Mutating a nanobody against an archaeal riboflavin kinase

The target is riboflavin kinase from Candidatus Thermoplasmatota, or possibly one domain of it. The site spans a stretch of helix and nearby strands and loops, with a mix of charged and hydrophobic side chains.

Target sequence: MILEGVVVSGLGRGGHFLSIPHYRRLLSEITGFEPYPGTLNVLVGRDRALSAVLRGLRIPEAVVDGRTYGGAWLAPVEIVGNPEIPAWAILPDRSAHPDQLEIISDRNLRRALGLRDGDRILLRVKSI

Starting nanobody: EVQLVESGGGLVQAGGSLRLSCVASGIDISKAAMAWYRQPPGNERDWVATIARSTELYADSVKGRFTVSRDNAKNTLYLQMNSLEPEDTATYYCWDFKPTIWGQGTLVTVSS

This is the structural model for those sequences.
């Protein structure tokens, strides 16, 4: 499945899972890389966001230090044109923006790819 | 080169059990996250279960019925499938979340 999306701002709260040690450790084990503590937010549309991760894997809801954190769906993706950069798409259960995917990597994707808000990006959902 | 070879599939009646195996070479499964995926006839591959170093994750549709495990000495991943339903009919694949060629998989057919 190939997705075209538009780079958007994450309201400064992107990557919240990545700052929580429990989720960082779990994501590190799943992805095989140490996640950069930030996300690239990509507007793809609600139906496309769901379709991209619906057949992926799930991280369940958890209570960490007395706080409840919602679950998420995850799928591995390839950044078209940059297949060497590892990436995963995340769709949080309680996203304020269900039409967006949060992309994680081992590096800051905005800097690595020279991306700004409004730029287009192509993503290939792996294994599907 | 990584190779993943699935086996243990077959025809089974609803309510039955099967244990699938995935023998790996070219990767040390004790140091990697490993998963089972399944492809129902005429459909796309779906995630079934993941085993990471200290964590097991399951799709809602199989939770409580399926158990993923591994034998590090044999470099082998397992999927124990209990209380099988016709909806579990699929070709089952193991995967290491990296760009690898999907193998042939192992076919599980659950009859009503």
């Amino acid at each position: 499945m190939i997705l075209e999306g538009v780079v958007v701002s994450g309201l400064g709260r992107g990557g919240h899972f990545l700052s929580i040690p429990h989720y960082r450790r779990l994501l590190s084990e799943i992805t095989g890389f140490e996640p950069y503590p930030g996300t690239l937010n990509v507007l793809v549309g609600r139906d496309r966001a769901l379709s991209a991760v619906l057949r992926g894997l799930r991280i369940p809801e958890a209570v960490v230090d007395g706080r409840t954190y919602g679950g998420a769906w995850l799928a591995p993706v390839e950044i078209v044109g940059n297949p060497e950069i590892p990436a995963w798409a995340i769709l949080p259960d309680r996203s304020a923006h269900p039409d967006q995917l949060e992309i994680i990597s081992d590096r800051n994707l905005r800097r690595a790819l020279g991306l700004r808000d409004g730029d287009r990006i192509l993503l290939r959902v792996k294994s599907i | 080169e990584v190779q993943l070879v699935e086996s243990g599939g077959g025809l089974v009646q609803a309510g039955g059990s099967l244990r699938l195996s995935c023998v790996a070479s070219g990767i040390d499964i004790s140091k990697a996250a490993m998963a089972w995926y399944r492809q129902p006839p005429g459909n796309e591959r779906d995630w079934v279960a993941t085993i990471a170093r200290s964590t097991e994750l399951y799709a809602d549709s199989v939770k409580g019925r399926f158990t993923v495990s591994r034998d590090n000495a044999k470099n082998t991943l397992y999927l124990q499938m209990n209380s099988l339903e016709p909806e579990d009919t699929a070709t089952y694949y193991c995967w290491d979340f990296k760009p690898t060629i999907w193998g042939q998989g192992t076919l599980v057919t659950v009859s009503s």

All structures and outcomes here are computed predictions, not measurements, and real binding may differ. Residues are numbered sequentially along each chain, without an antibody numbering scheme.

1. The first design combines T55->I in CDR2 with F97->I in CDR3 and scores above the starting nanobody. The start has no reliable placement on the target, whereas binder I55 now rests against target L26 and E29, and binder I97 against target W88. Isoleucine plausibly suits these nonpolar contacts, although neither mutation can be credited alone. Both are carried forward.

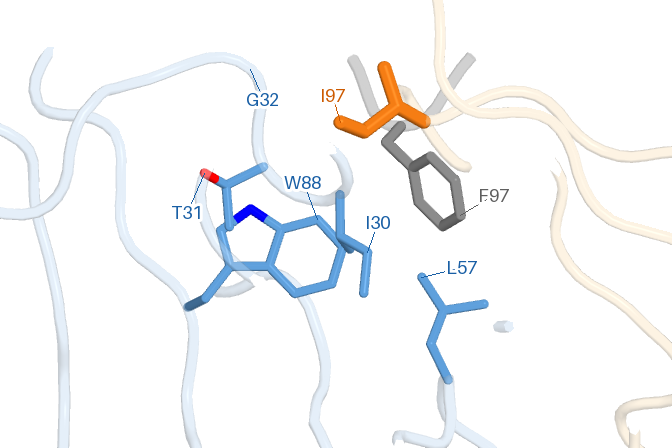
F97->I is shown with the old side chain in gray, the new one in orange, and target I30, T31, G32, L57 and W88 in blue. These views use one predicted model apiece and draw its polar contacts as dashes; a bond that most other predictions lack is treated as absent in the text.

2. P99->R in CDR3 leaves the modelled interface about unchanged. Neither proline nor arginine keeps a contact with the target, so the added charge appears to find no partner. Proline stays.

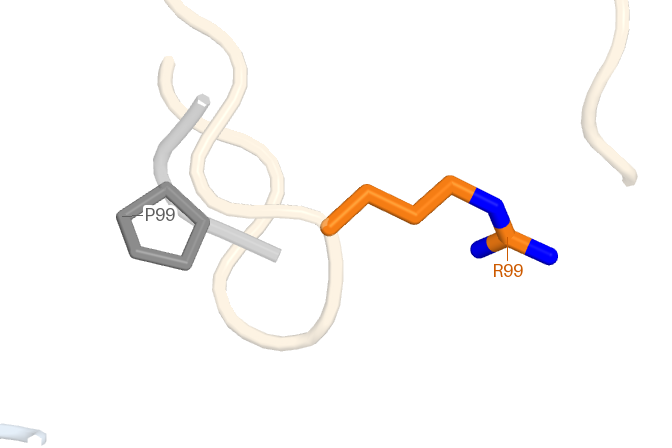
P99->R is shown with the old binder laid onto the new pose and no target residue near enough to draw.

3. With I55->T and I97->V, the design scores about level with the best design so far. Threonine still touches target L26 and hydrogen bonds to target R25 and E29, while valine lies against target L57 and W88. Binder R53, however, loses its backbone hydrogen bond to E29. Gains and losses may cancel, and both isoleucines are retained.

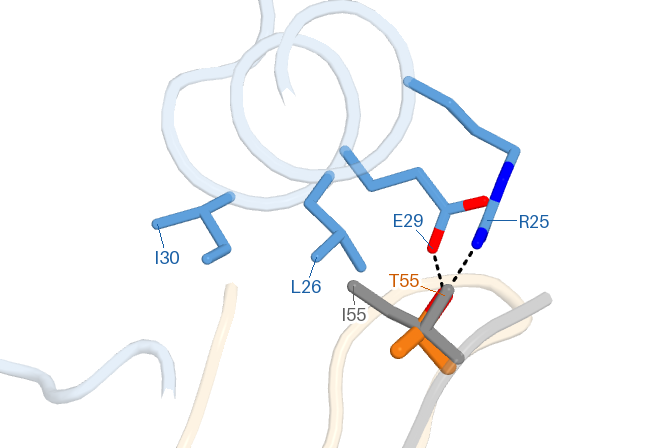
I55->T appears beside target R25, L26, E29 and I30.

4. L57->V in CDR2 is paired with P99->N, and the modelled interface deteriorates sharply. Binder L57 rests on target P60 before the change, and afterwards the nanobody has no dependable pose. Valine may be too short to fill that space, but this design alone cannot separate the two mutations.

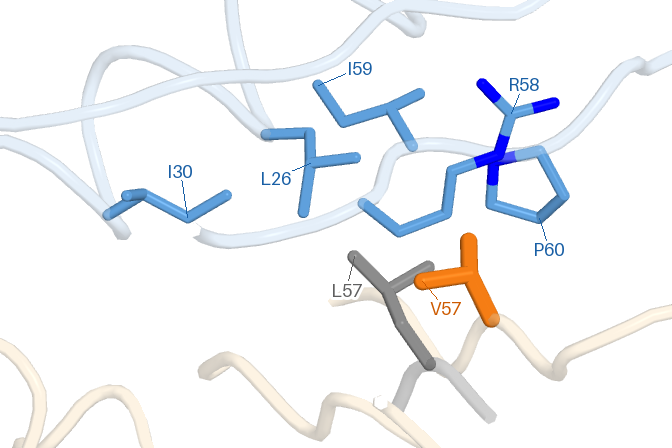
Binder L57->V is shown with target L26, I30, R58, I59 and P60.

5. Two CDR2 mutations, A52->L and S54->L, give a design that scores far below the best design so far. Binder A52 normally sits against target E29, and binder S54 hydrogen bonds to that glutamate through both backbone and side chain. With the leucines the pose becomes uncertain, perhaps because they crowd E29 while removing a polar partner.

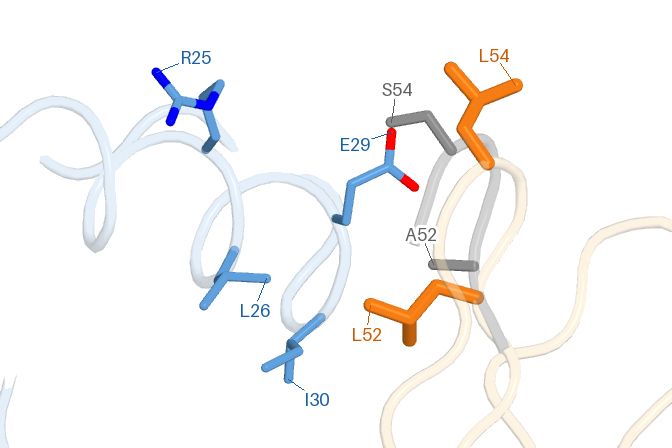
A52->L and S54->L are drawn with target R25, L26, E29 and I30.

6. S54->L alone scores below the best design so far. Leucine keeps the backbone hydrogen bond and leans on target E29, but it cannot replace the bond from the serine hydroxyl. The loss is smaller than in the previous design, suggesting that A52->L adds harm there.

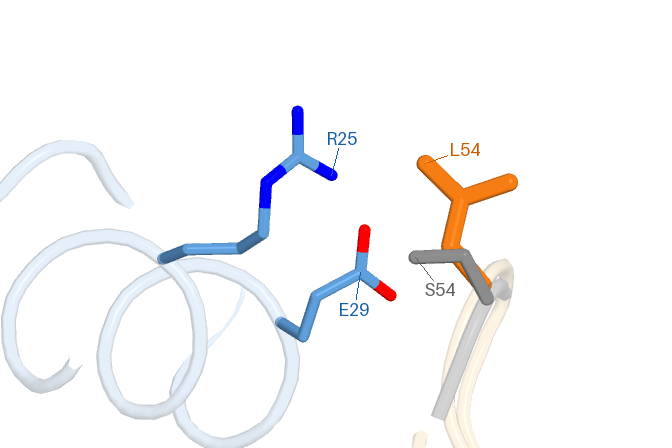
S54->L is shown next to target R25 and E29.

7. With A52->H, the modelled interface deteriorates greatly. In place of alanine's contact with target E29, there is no trustworthy placement at all. As with leucine, the likely difficulty is a large side chain in little space.

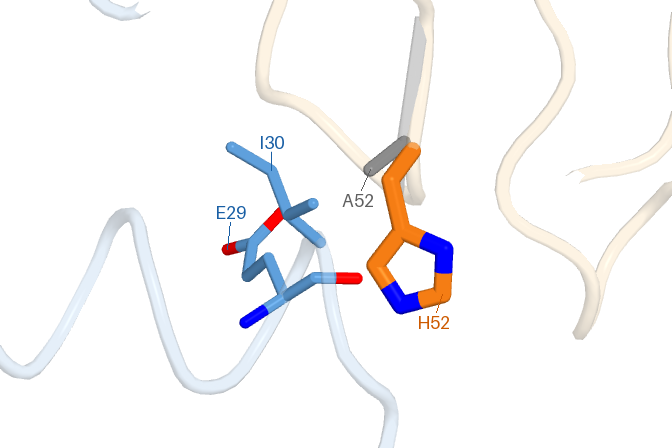
A52->H is shown near target E29 and I30, with the variant laid onto the earlier design's pose.

8. R53->I and S54->T together score about the same as the best design so far. Binder position 53 keeps its backbone hydrogen bond to target E29, a bond that needs no particular side chain. Threonine preserves the hydroxyl at 54, keeps both kinds of bond to E29 and adds one to target R25. That addition brings no clear net gain, and neither mutation is kept.

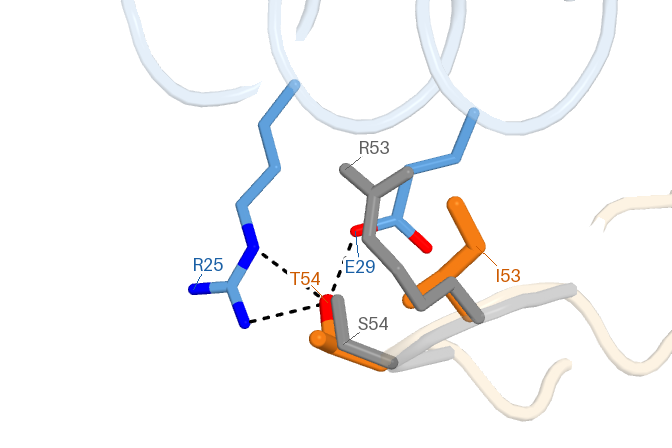
R53->I and S54->T appear with target R25 and E29.

9. The design carrying L57->W and P99->L scores far below the best design so far. The leucine contact with target P60 gives way to an unresolved pose. Since binder P99 has no lasting contact, the bulky tryptophan is the likelier cause, though an effect on the shape of CDR3 is possible.

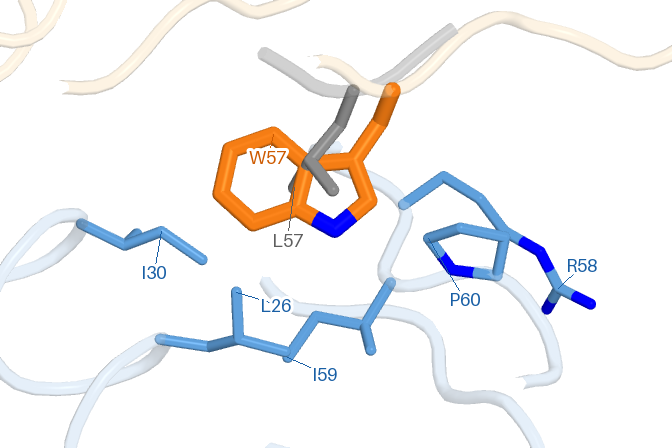
Binder L57->W is drawn among target L26, I30, R58, I59 and P60.

10. When S54->D joins L57->F, the modelled interface deteriorates severely. The nanobody, previously touching target E29 and P60 through these positions, is no longer placed reliably. Aspartate could repel E29, and the rigid aromatic ring could fit poorly against P60.

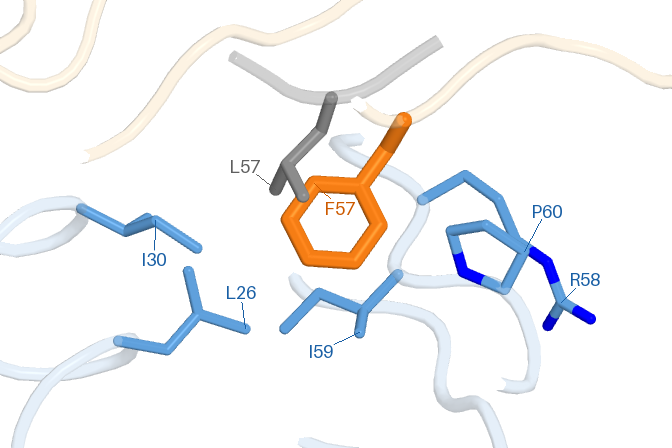
Binder L57->F is shown with target L26, I30, R58, I59 and P60.

11. S54->N with L57->F also scores far below the best design so far. Asparagine is neutral and could in principle donate a hydrogen bond to target E29, yet the pose remains uncertain. Charge repulsion therefore cannot explain both designs, which casts suspicion on the shared phenylalanine without isolating it.

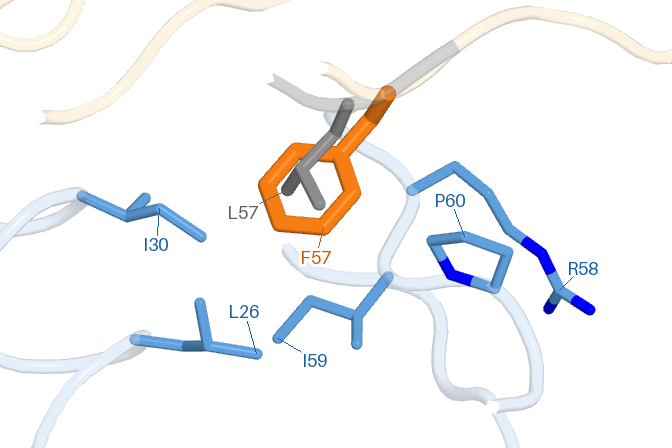
Target L26, I30, R58, I59 and P60 are drawn around binder L57->F.

12. Next come S54->G and L57->I, and the modelled interface deteriorates markedly. No convincing pose emerges. Glycine removes the hydroxyl that bonds to target E29 and may loosen the loop, while isoleucine presents a differently branched shape to target P60. Either change could be responsible.

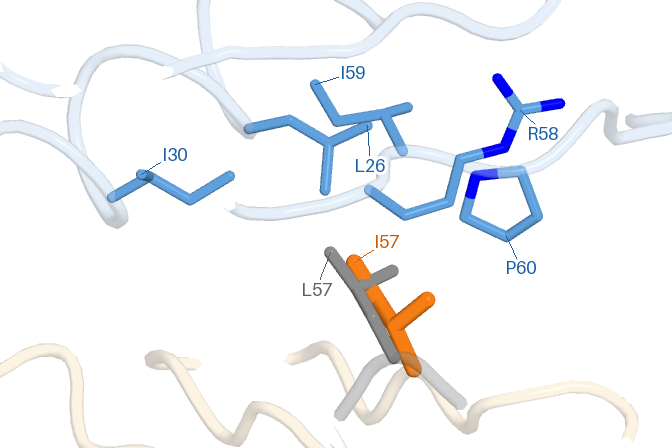
Binder L57->I appears with target L26, I30, R58, I59 and P60.

13. I55->L scores far below the best design so far. Isoleucine lies against target L26 and E29, but its isomer yields no settled placement. Threonine, tolerated here alongside I97->V, shares isoleucine's branch at the beta carbon, so shape may matter more than hydrophobicity.

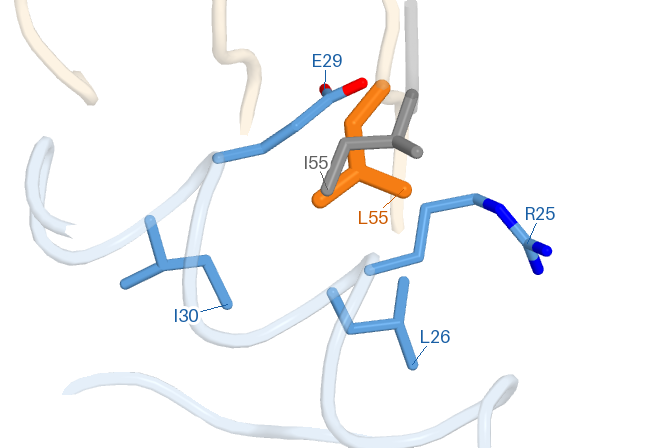
I55->L is shown beside target R25, L26, E29 and I30.

14. With S54->W and the CDR3 mutation W95->Y, the modelled interface deteriorates steeply. The pair replaces both a hydrogen bond donor to target E29 and the broad ring covering target L57 and I128, and the pose becomes unreliable. The share due to each is unknown.

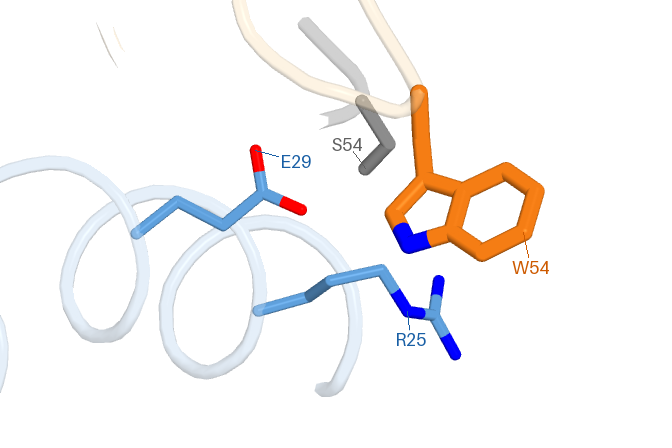
S54->W is drawn with target R25 and E29.

15. By itself, S54->Y scores far below the best design so far. Serine's bonds to target E29 give way to an uncertain placement. Tyrosine also has a hydroxyl, but carries it at the end of a large ring, probably too far out to do the same job.

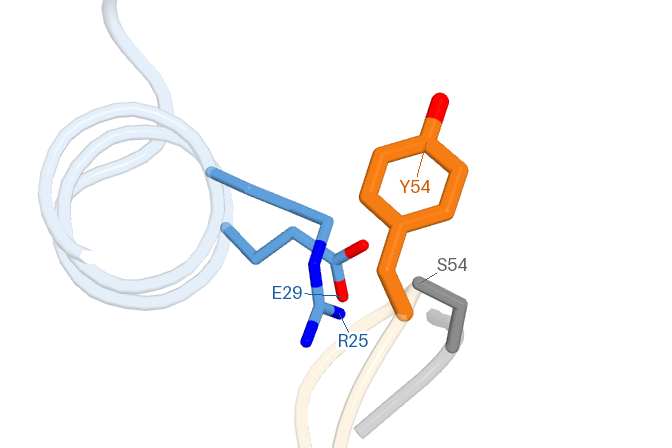
S54->Y is shown near target R25 and E29, with the variant laid onto the earlier design's pose.

16. P99->N alone makes little difference to the modelled interface and is not kept. Neither residue holds a contact with the target. This result points to L57->V as the main cause of the loss in design 4.

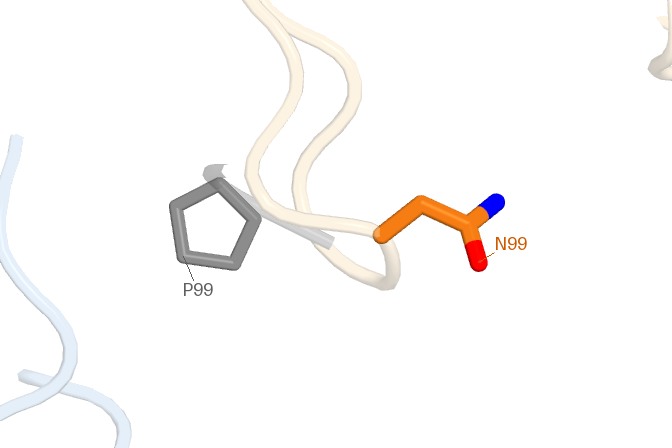
P99->N is shown with the old binder laid onto the new pose and no target residue within drawing range.

17. A52->G is combined with K98->H in CDR3, and the modelled interface improves. Glycine only grazes target E29, where alanine rested against it. Histidine hydrogen bonds to the backbone of target T31, where lysine had no stable partner. The new bond, the extra room near E29 or both may help, and both mutations are carried forward.

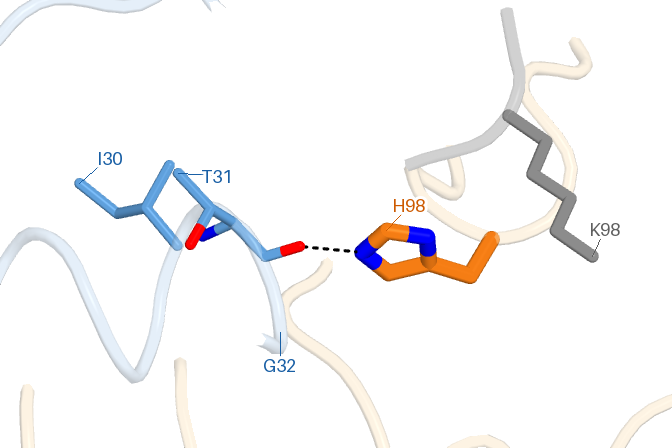
K98->H appears beside target I30, T31 and G32.

18. T100->Q in CDR3 scores above the best design so far. Threonine just brushes target S127, whereas the longer glutamine lies against target P76 and K126. The added reach seems to outweigh the loss of a contact between binder I97 and target I30, and the mutation is kept.

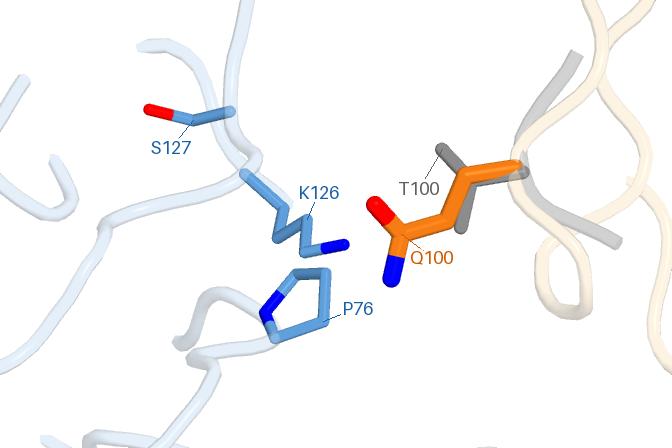
T100->Q is shown with target P76, K126 and S127.

Design 18 is the best overall, carrying A52->G, T55->I, F97->I, K98->H and T100->Q. It scores far above the start, although its interface is predicted with only moderate confidence.

Final nanobody: EVQLVESGGGLVQAGGSLRLSCVASGIDISKAAMAWYRQPPGNERDWVATIGRSIELYADSVKGRFTVSRDNAKNTLYLQMNSLEPEDTATYYCWDIHPQIWGQGTLVTVSS

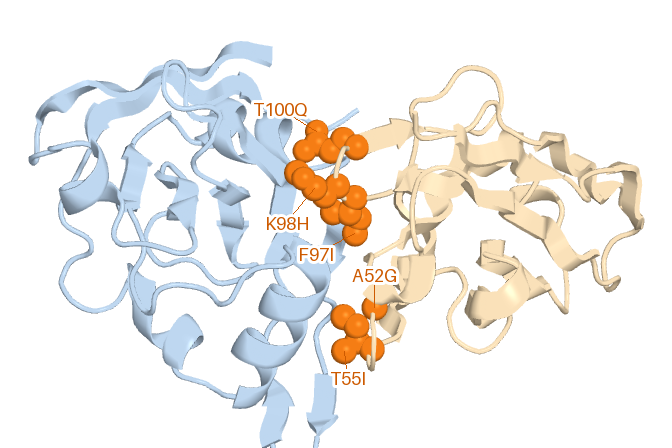
The whole final complex has the target in pale blue, the binder in pale orange and the side chains that differ from the start as orange spheres.

Against the target helix, the predictions favor a CDR2 fitted closely around E29, with backbone hydrogen bonds from binder positions 53, 54 and 55. They favor glycine or alanine at 52, a small hydroxyl side chain at 54, and a beta-branched residue such as isoleucine at 55. Leucine is preferred at binder position 57, where it meets target L26 and P60. Every design replacing it scores far lower, although each also carries a second mutation.

Across the strands and loops, the predictions favor mostly nonpolar packing from CDR3: binder W95 on target L57 and P76, and an aliphatic residue at 97 on target L57 and W88, with the long polar Q100 reaching target P76 and K126. The case for binder H98 is less certain, since it arrives with G52 and its hydrogen bond is not among the main final contacts. Position 99 offers no evident gain.

The framework, never mutated here, completes the modelled interface. Binder Y37 hydrogen bonds to the backbone of target G56 and touches target L57 and I128. Binder W47 covers target L57, R58 and P60, binder W102 meets target I128, and binder E44 forms a salt bridge with target R55. The predictions favor designs that have these contacts and avoid bulky side chains at binder positions 52 and 54, leucine at 55, and replacement of the leucine at 57.